The target was FliW, a flagellar assembly protein from Micrococcales, possibly represented here by a single domain. Its binding site was a largely hydrophobic stretch of strands, bordered by loops, a helix and the C-terminal tail.

Target sequence: MSAALTFLTPPPGLEPLLDFTLDDIAGAAGVYSLQSAADDRIRLFVLDAGVFLPEYSPEISDVQGSALDLTTGEDAMVLVVANPGGDGTTVNLLAPIVVNSTTGRCVQVILDDQAWSMHERLTPQH

Starting sequence of the 63-residue minibinder: NKKSPEEIMELAKKKLEEKYGEKNKEEFEFYYGAIQLALLNGPKAALKVLLSLGLIDEEEANQ

Predicted starting complex, target first:
Amino acid sequence: MSAALTFLTPPPGLEPLLDFTLDDIAGAAGVYSLQSAADDRIRLFVLDAGVFLPEYSPEISDVQGSALDLTTGEDAMVLVVANPGGDGTTVNLLAPIVVNSTTGRCVQVILDDQAWSMHERLTPQH
Amino acid sequence: NKKSPEEIMELAKKKLEEKYGEKNKEEFEFYYGAIQLALLNGPKAALKVLLSLGLIDEEEANQ
């Protein structure tokens, strides 16, 4: 399955890219690829934080929530960039991608004032 | 599912090398990473990804 995501501003380091597709990885609930529509060499893994990190509670500003049309009762999807590698998997909790799941509008937020790790290690479930 | 995470990743490496080899290293690395992420949900999820990619059959997935 594929969904269109449109960033309000380009993700840091990926300027000027705004339009991405979010694709399921069949068999892996909550695991997605995020690929640029304009440059297919840009492809990232992202995880649904609600599935993998139920205790993760990033705070976004009222301005950011309004820019994404997030209101009381509106579903926000929180994605974190995942880096699988030889040393295991890490996720970037410092810079979540916040998505309005209804519209596909999103923004990558840098949580400088919060004590989140850029390289949080995840371990496999048995 | 009886396979350890390490056994699953070794199986994935073998099957992906057979399918993609050296000339499609980017797809090899992508799907290897995808299977590693699927392991976060347990070995059954990783085996489902291998199955969905056509790298193993259902008998092999259920061993």

The binder's second helix lay across target Val31, Arg43, Phe45 and Phe52, while its third met the target loop from Ile25 to Ala28. All structures and binding outcomes here came from computation, not experiment. Each variant was compared with the reference, the best design up to that point. Mutations always refer to the binder, and their contact partners to the target.

The first variant changed glutamate 27 to leucine, phenylalanine 30 to glutamate, leucine 37 to arginine and valine 49 to histidine. Glu27 had formed a salt bridge with target Arg43, Phe30 and Leu37 had covered Phe45, and Val49 had met Ile25. The combination was expected to reduce affinity sharply. No reliable binding arrangement emerged, plausibly because charges had entered a hydrophobic interface, though no single mutation could be blamed.

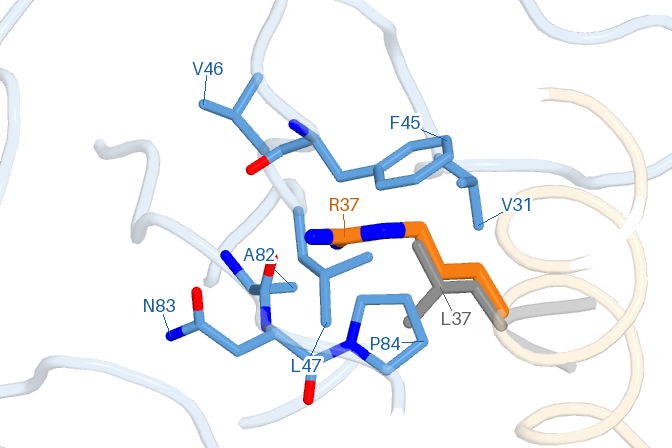
Leucine 37 to arginine is overlaid on the reference pose near Val31, Phe45 and Ala82, with the old side chain gray, the new one orange and target residues blue. Dashes in these pictures mark polar contacts in a single prediction; some don't hold up in repeat predictions, and the text doesn't count them.

Serine 52, hydrogen-bonded to the backbone of target Ala26, was mutated to asparagine. This was expected to enhance affinity, and the variant became the reference. Asn52 kept the same bond and packing, so the contacts did not explain the gain.

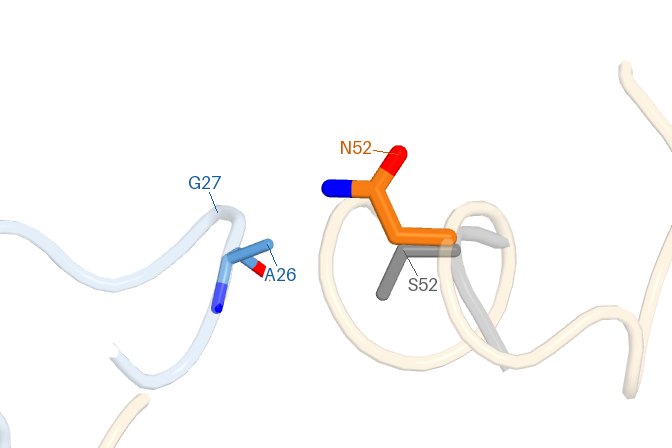
Serine 52 to asparagine is shown beside target Ala26 and Gly27.

Leucine 40 to methionine altered a residue that rested on target Phe52 and Leu122 and shared a backbone hydrogen bond with Gln125. Reduced affinity was expected. Met40 kept those contacts and also reached Thr123 and Pro124, so its flexibility may have cost more than its reach gained.

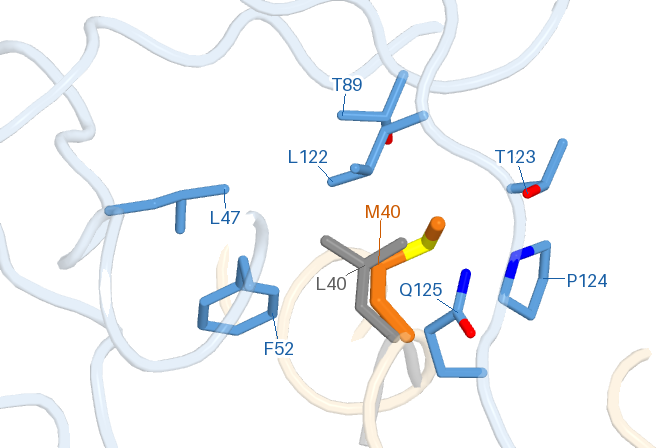
Leucine 40 to methionine is shown among target Phe52, Leu122 and Pro124.

Leucine 53, which had no consistent target contact, was changed to phenylalanine. With affinity expected to be enhanced, Phe53 joined Asn52 in the reference. The ring only grazed target Ile25, leaving the reason uncertain.

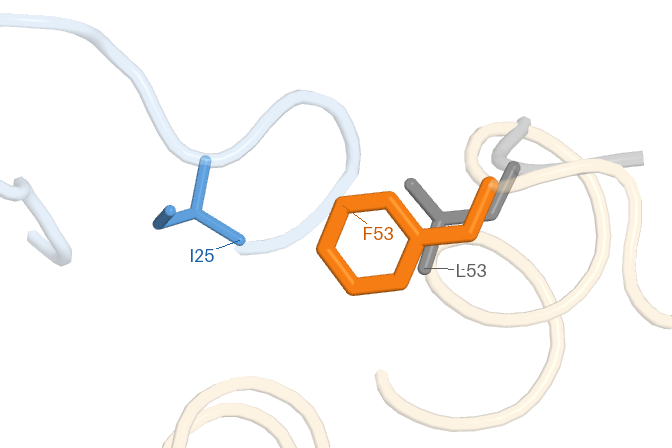
Leucine 53 to phenylalanine appears beside target Ile25.

Phenylalanine 30 to histidine, glutamine 36 to glutamate, leucine 40 to phenylalanine and valine 49 to lysine came together. The original residues had touched target Phe45, Pro84, Phe52 and Ile25, respectively. A large reduction in affinity was expected. The binder could not be placed with confidence, perhaps because several packing sites were disturbed at once.

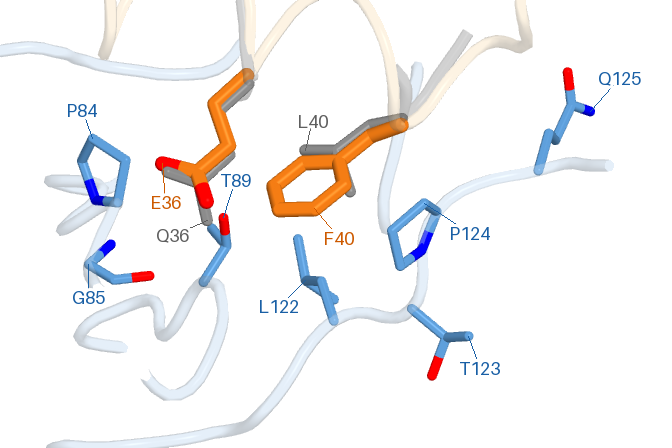
Leucine 40 to phenylalanine and glutamine 36 to glutamate are overlaid on the reference pose near target Pro84 and Leu122.

Proline 43, lying against target His126 at the start of the third helix, was mutated to lysine. Expected affinity stayed about the same, and proline was retained. Lys43 found no lasting partner, suggesting that this contact mattered little.

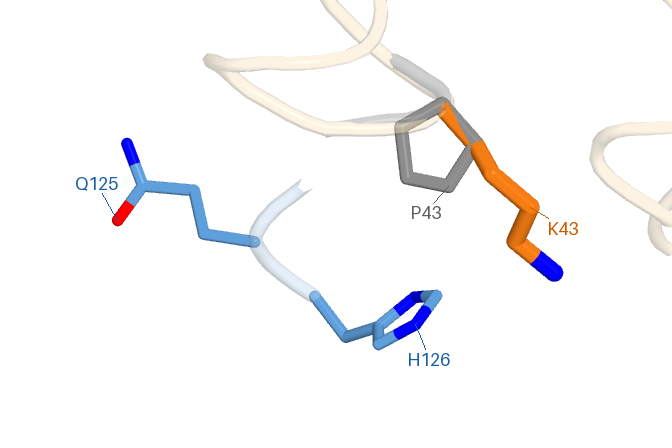
Proline 43 to lysine is shown with target Gln125 and His126.

Another variant combined glutamate 26 to glutamine, phenylalanine 30 to serine, alanine 34 to leucine and glutamine 36 to glutamate. Glu26 had brushed target Arg43, Phe30 and Ala34 had rested on Phe45, and Gln36 had bonded to the Gly85 backbone. The set was expected to reduce affinity greatly. Leu34 and Glu36 kept their partners, but Ser30 exchanged aromatic packing for a hydrogen bond to Arg43, and the binder's Glu27 salt bridge disappeared. Those losses may have contributed.

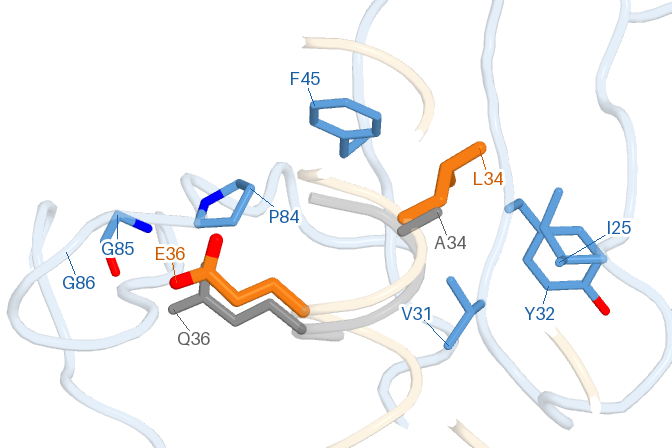
Glutamine 36 to glutamate and alanine 34 to leucine appear with target Ile25, Phe45 and Gly85.

Leucine 40 to arginine replaced the side chain seated on target Phe52 and Leu122. Expected affinity fell steeply. No dependable pose was found, probably because this nonpolar patch could not compensate for burying a charge.

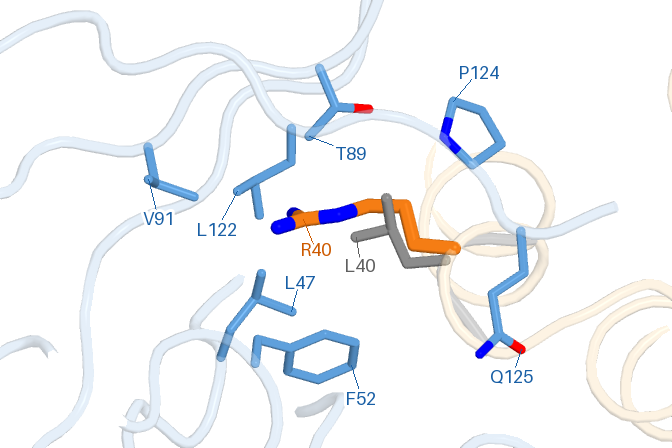
Leucine 40 to arginine is overlaid on the reference pose near target Phe52 and Leu122.

Glycine 33, only just reaching target Phe45 and Pro84, was changed to glutamine. Little change in affinity was expected, and glycine stayed. Gln33 packed against both residues, so there was apparently room for a side chain without much need for one.

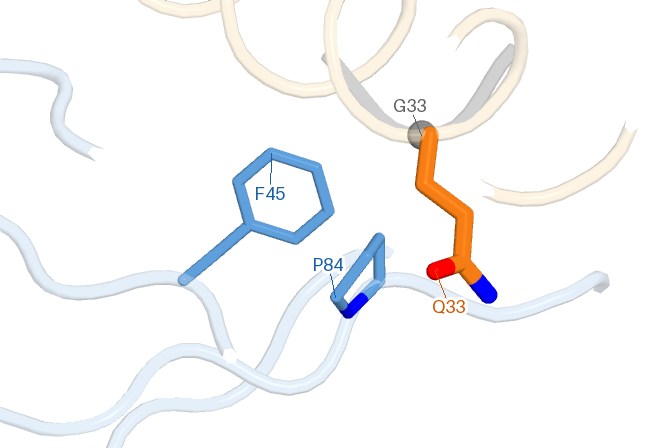
Glycine 33 to glutamine is shown with target Phe45 and Pro84.

Glutamate 26 to glycine removed a side chain that skimmed target Arg43. This left expected affinity essentially unchanged and was not adopted. Gly26 remained in marginal contact, consistent with a peripheral position.

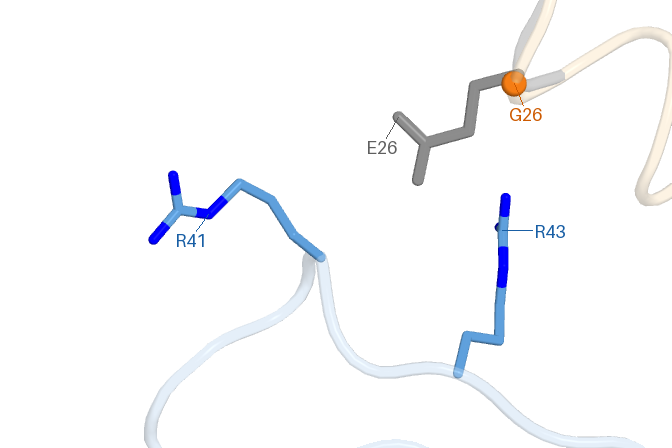
Glutamate 26 to glycine appears near target Arg41 and Arg43.

Glutamate 26 to isoleucine, glutamine 36 to methionine, leucine 37 to phenylalanine and alanine 38 to tryptophan were combined. Glu26 and Ala38 had lightly touched target Arg43 and Ala28, Gln36 had bonded to Gly85, and Leu37 had sat among Val31, Phe45, Ala82, Pro84 and Thr89. Strongly reduced affinity was expected. The complex had no convincing pose, possibly because the new rings crowded a close fit.

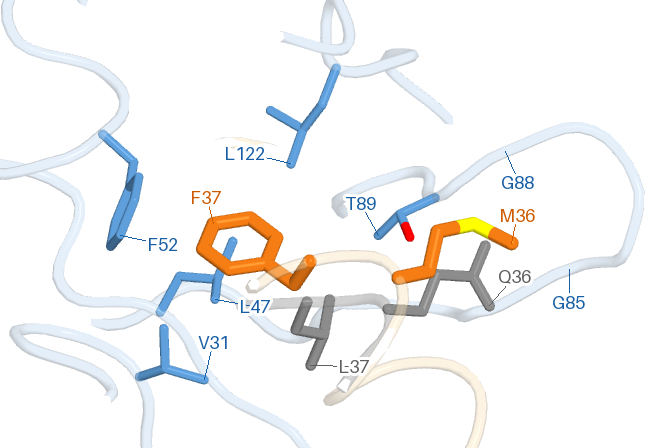
Leucine 37 to phenylalanine and glutamine 36 to methionine appear with target Val31, Gly85 and Thr89.

The next variant carried glutamate 26 to glutamine, glutamate 27 to glutamine, leucine 37 to tryptophan and asparagine 41 to alanine. The glutamates had faced target Arg43, Leu37 had occupied the patch around Val31, and Asn41 had bonded to the Ala29 backbone. Together these were expected to reduce affinity severely. Placement was again uncertain, with tryptophan's bulk and the loss of Glu27's charge both plausible causes.

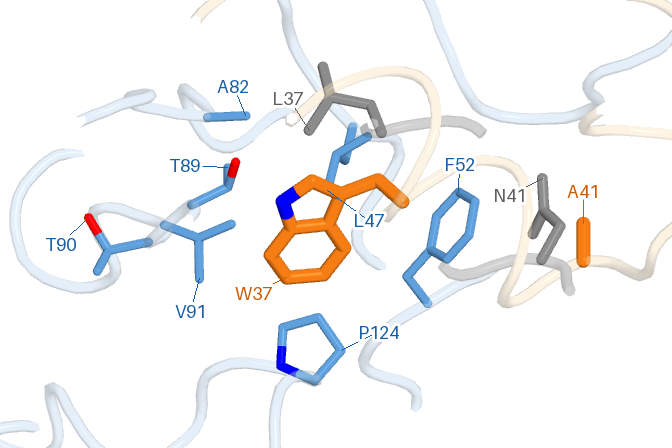
Leucine 37 to tryptophan and asparagine 41 to alanine are shown near target Leu47, Phe52 and Thr89.

Asparagine 52 to aspartate changed the side chain bonded to the backbone of target Ala26. The expected reduction in affinity was large. Asp52 still touched Ala26 but lost the bond, probably because aspartate, unlike serine or asparagine, cannot donate a hydrogen to a backbone carbonyl.

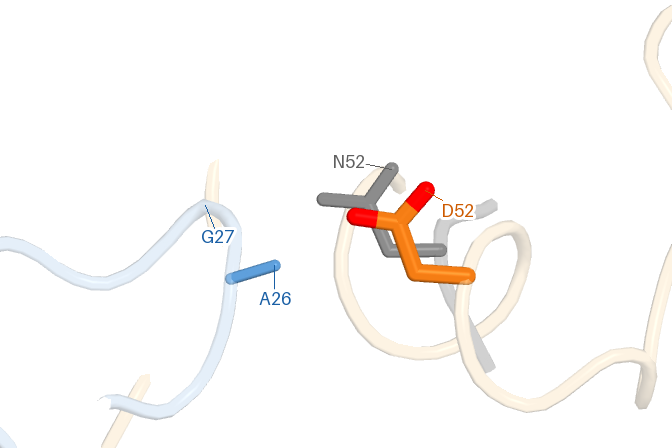
Asparagine 52 to aspartate is shown beside target Ala26 and Gly27.

Glutamate 22 to aspartate, asparagine 41 to alanine, lysine 48 to asparagine and alanine 61 to lysine came together. Asn41 had contacted target Ala29 and Phe52, Lys48 had leaned on Gly27, and the others had no stable partners. Enhanced affinity was expected, and all four mutations entered the reference. Ala41 gave up the hydrogen bond but stayed on Phe52, while Asn48 only skirted the loop. Binder Pro5 gained packing with target Pro124, as did Ala45 with Ala28, and the Leu40 backbone bonded to Gln125. Smaller side chains may have let the binder settle closer, but no mutation was isolated.

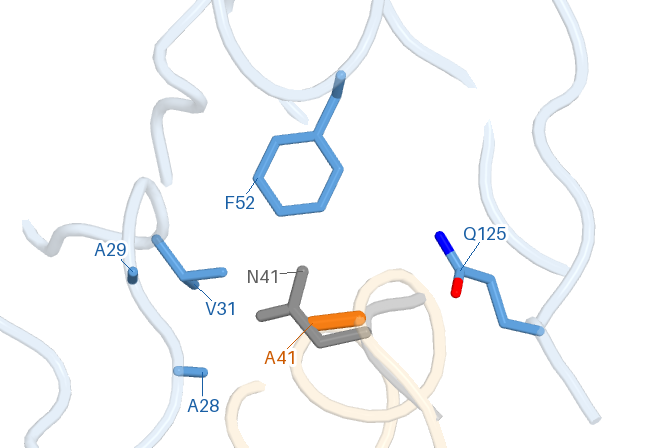
Asparagine 41 to alanine appears with target Ala29, Phe52 and Gln125.

Leucine 39, which touched target Pro124 and shared a backbone hydrogen bond with Gln125, was mutated to tyrosine. This was expected to reduce affinity. Tyr39 kept the packing but lost the bond, binder Leu40 bonded differently to Gln125, and binder Pro5 left the target's tail. The larger ring may have displaced that tail.

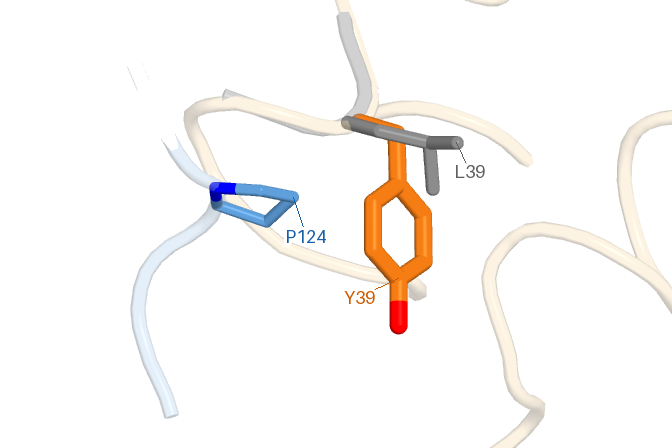
Leucine 39 to tyrosine is shown against target Pro124.

Alanine 34 to lysine lengthened a residue tucked against target Ile25 and Phe45. Affinity was expected to drop substantially. Lys34 kept both partners, but binder Pro5, Leu39 and Leu40 lost contacts with the target's tail, suggesting that the long, charged side chain shifted the binder.

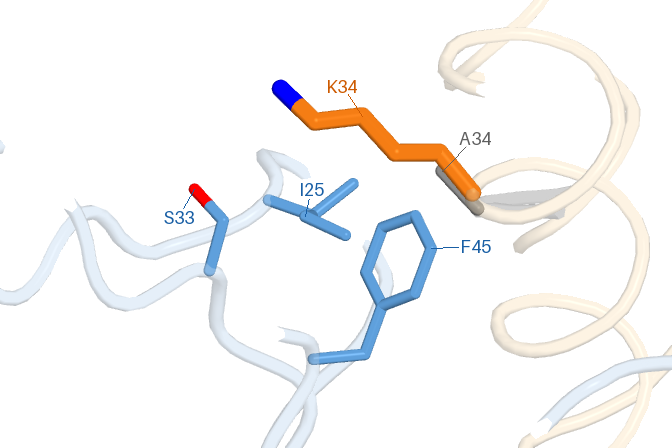
Alanine 34 to lysine appears among target Ile25, Ser33 and Phe45.

Valine 49, nestled against target Ile25, Gly27 and Ala28, was changed to isoleucine. Despite adding only one carbon, this was expected to reduce affinity sharply. Ile49 also reached Ala26, while binder Asn52 lost its packing there and contacts with the target's tail thinned. The loop apparently left little spare room.

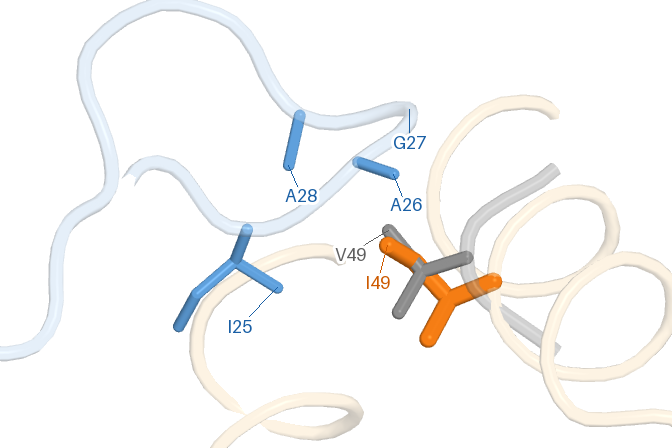
Valine 49 to isoleucine is shown along target Ile25, Ala26, Gly27 and Ala28.

Proline 5 to asparagine, glutamate 26 to histidine, alanine 41 to valine and glycine 42 to leucine were combined. Pro5 had rested on target Pro124 and His126, and Ala41 on Phe52, while Glu26 and Gly42 had grazed Arg43 and Gln125. The expectation was reduced affinity. His26 bonded to Arg43, Val41 stayed on Phe52 and Leu42 reached His126. However, binder Asn5, Leu39 and Leu40 engaged the target's tail less, which perhaps outweighed the gains.

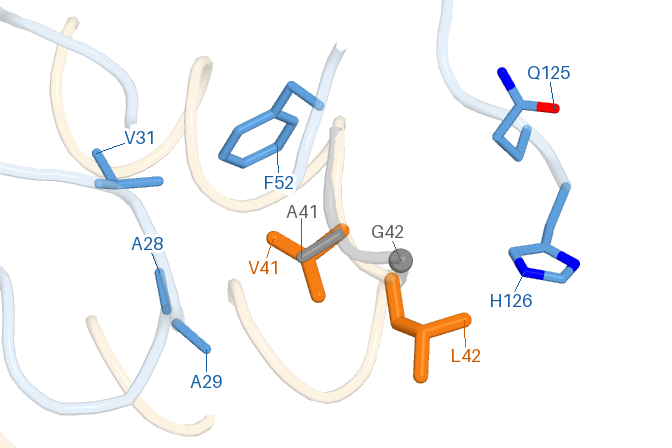
Alanine 41 to valine and glycine 42 to leucine appear near target Phe52 and His126.

Valine 49 to methionine replaced the branched side chain facing target Ile25, Gly27 and Ala28. Much lower affinity was expected. Met49 kept only Ile25, which binder Phe53 now also packed against, and binder Asn52 lost its bond to Ala26. As with isoleucine, extra bulk probably disturbed the fit along the loop.

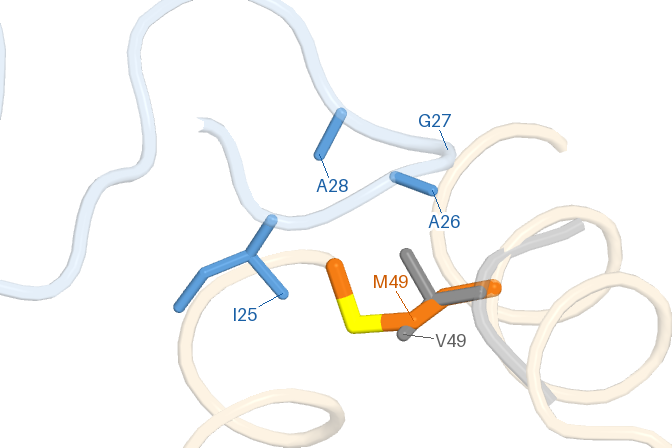
Valine 49 to methionine is shown beside target Ile25, Ala26, Gly27 and Ala28.

The best design carried serine 52 to asparagine, leucine 53 to phenylalanine, glutamate 22 to aspartate, asparagine 41 to alanine, lysine 48 to asparagine and alanine 61 to lysine. Together these were expected to enhance affinity greatly over the start, and the interface was predicted with confidence.

Final sequence: NKKSPEEIMELAKKKLEEKYGDKNKEEFEFYYGAIQLALLAGPKAALNVLLNFGLIDEEEKNQ

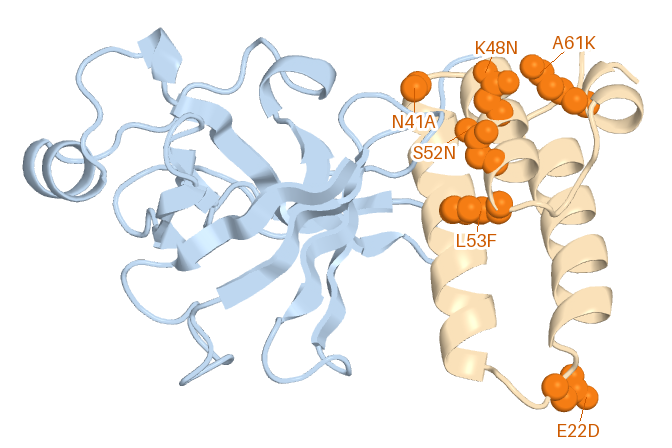
The final complex shows the target in pale blue and the binder in pale orange, with side chains that differ from the start as orange spheres.

Overall, the predictions favored a closely fitted hydrophobic face: binder Phe30 and a small Ala34 over target Phe45, Leu37 in the patch around Val31 and Ala82, and Leu40 with Ala41 against Phe52. Along the target's Ile25 loop, they favored compact valine at binder position 49, a hydrogen-bond donor at 52, preferably asparagine, and phenylalanine at 53. The best design also kept binder Glu27 paired with target Arg43 and binder Gln36 bonded to Gly85, although neither was tested alone, and held the target's tail through Leu39 and Leu40. The predictions argued against long, positively charged side chains at binder positions 34 and 40, methionine at 40, tyrosine at 39, added bulk at 49 and aspartate at 52.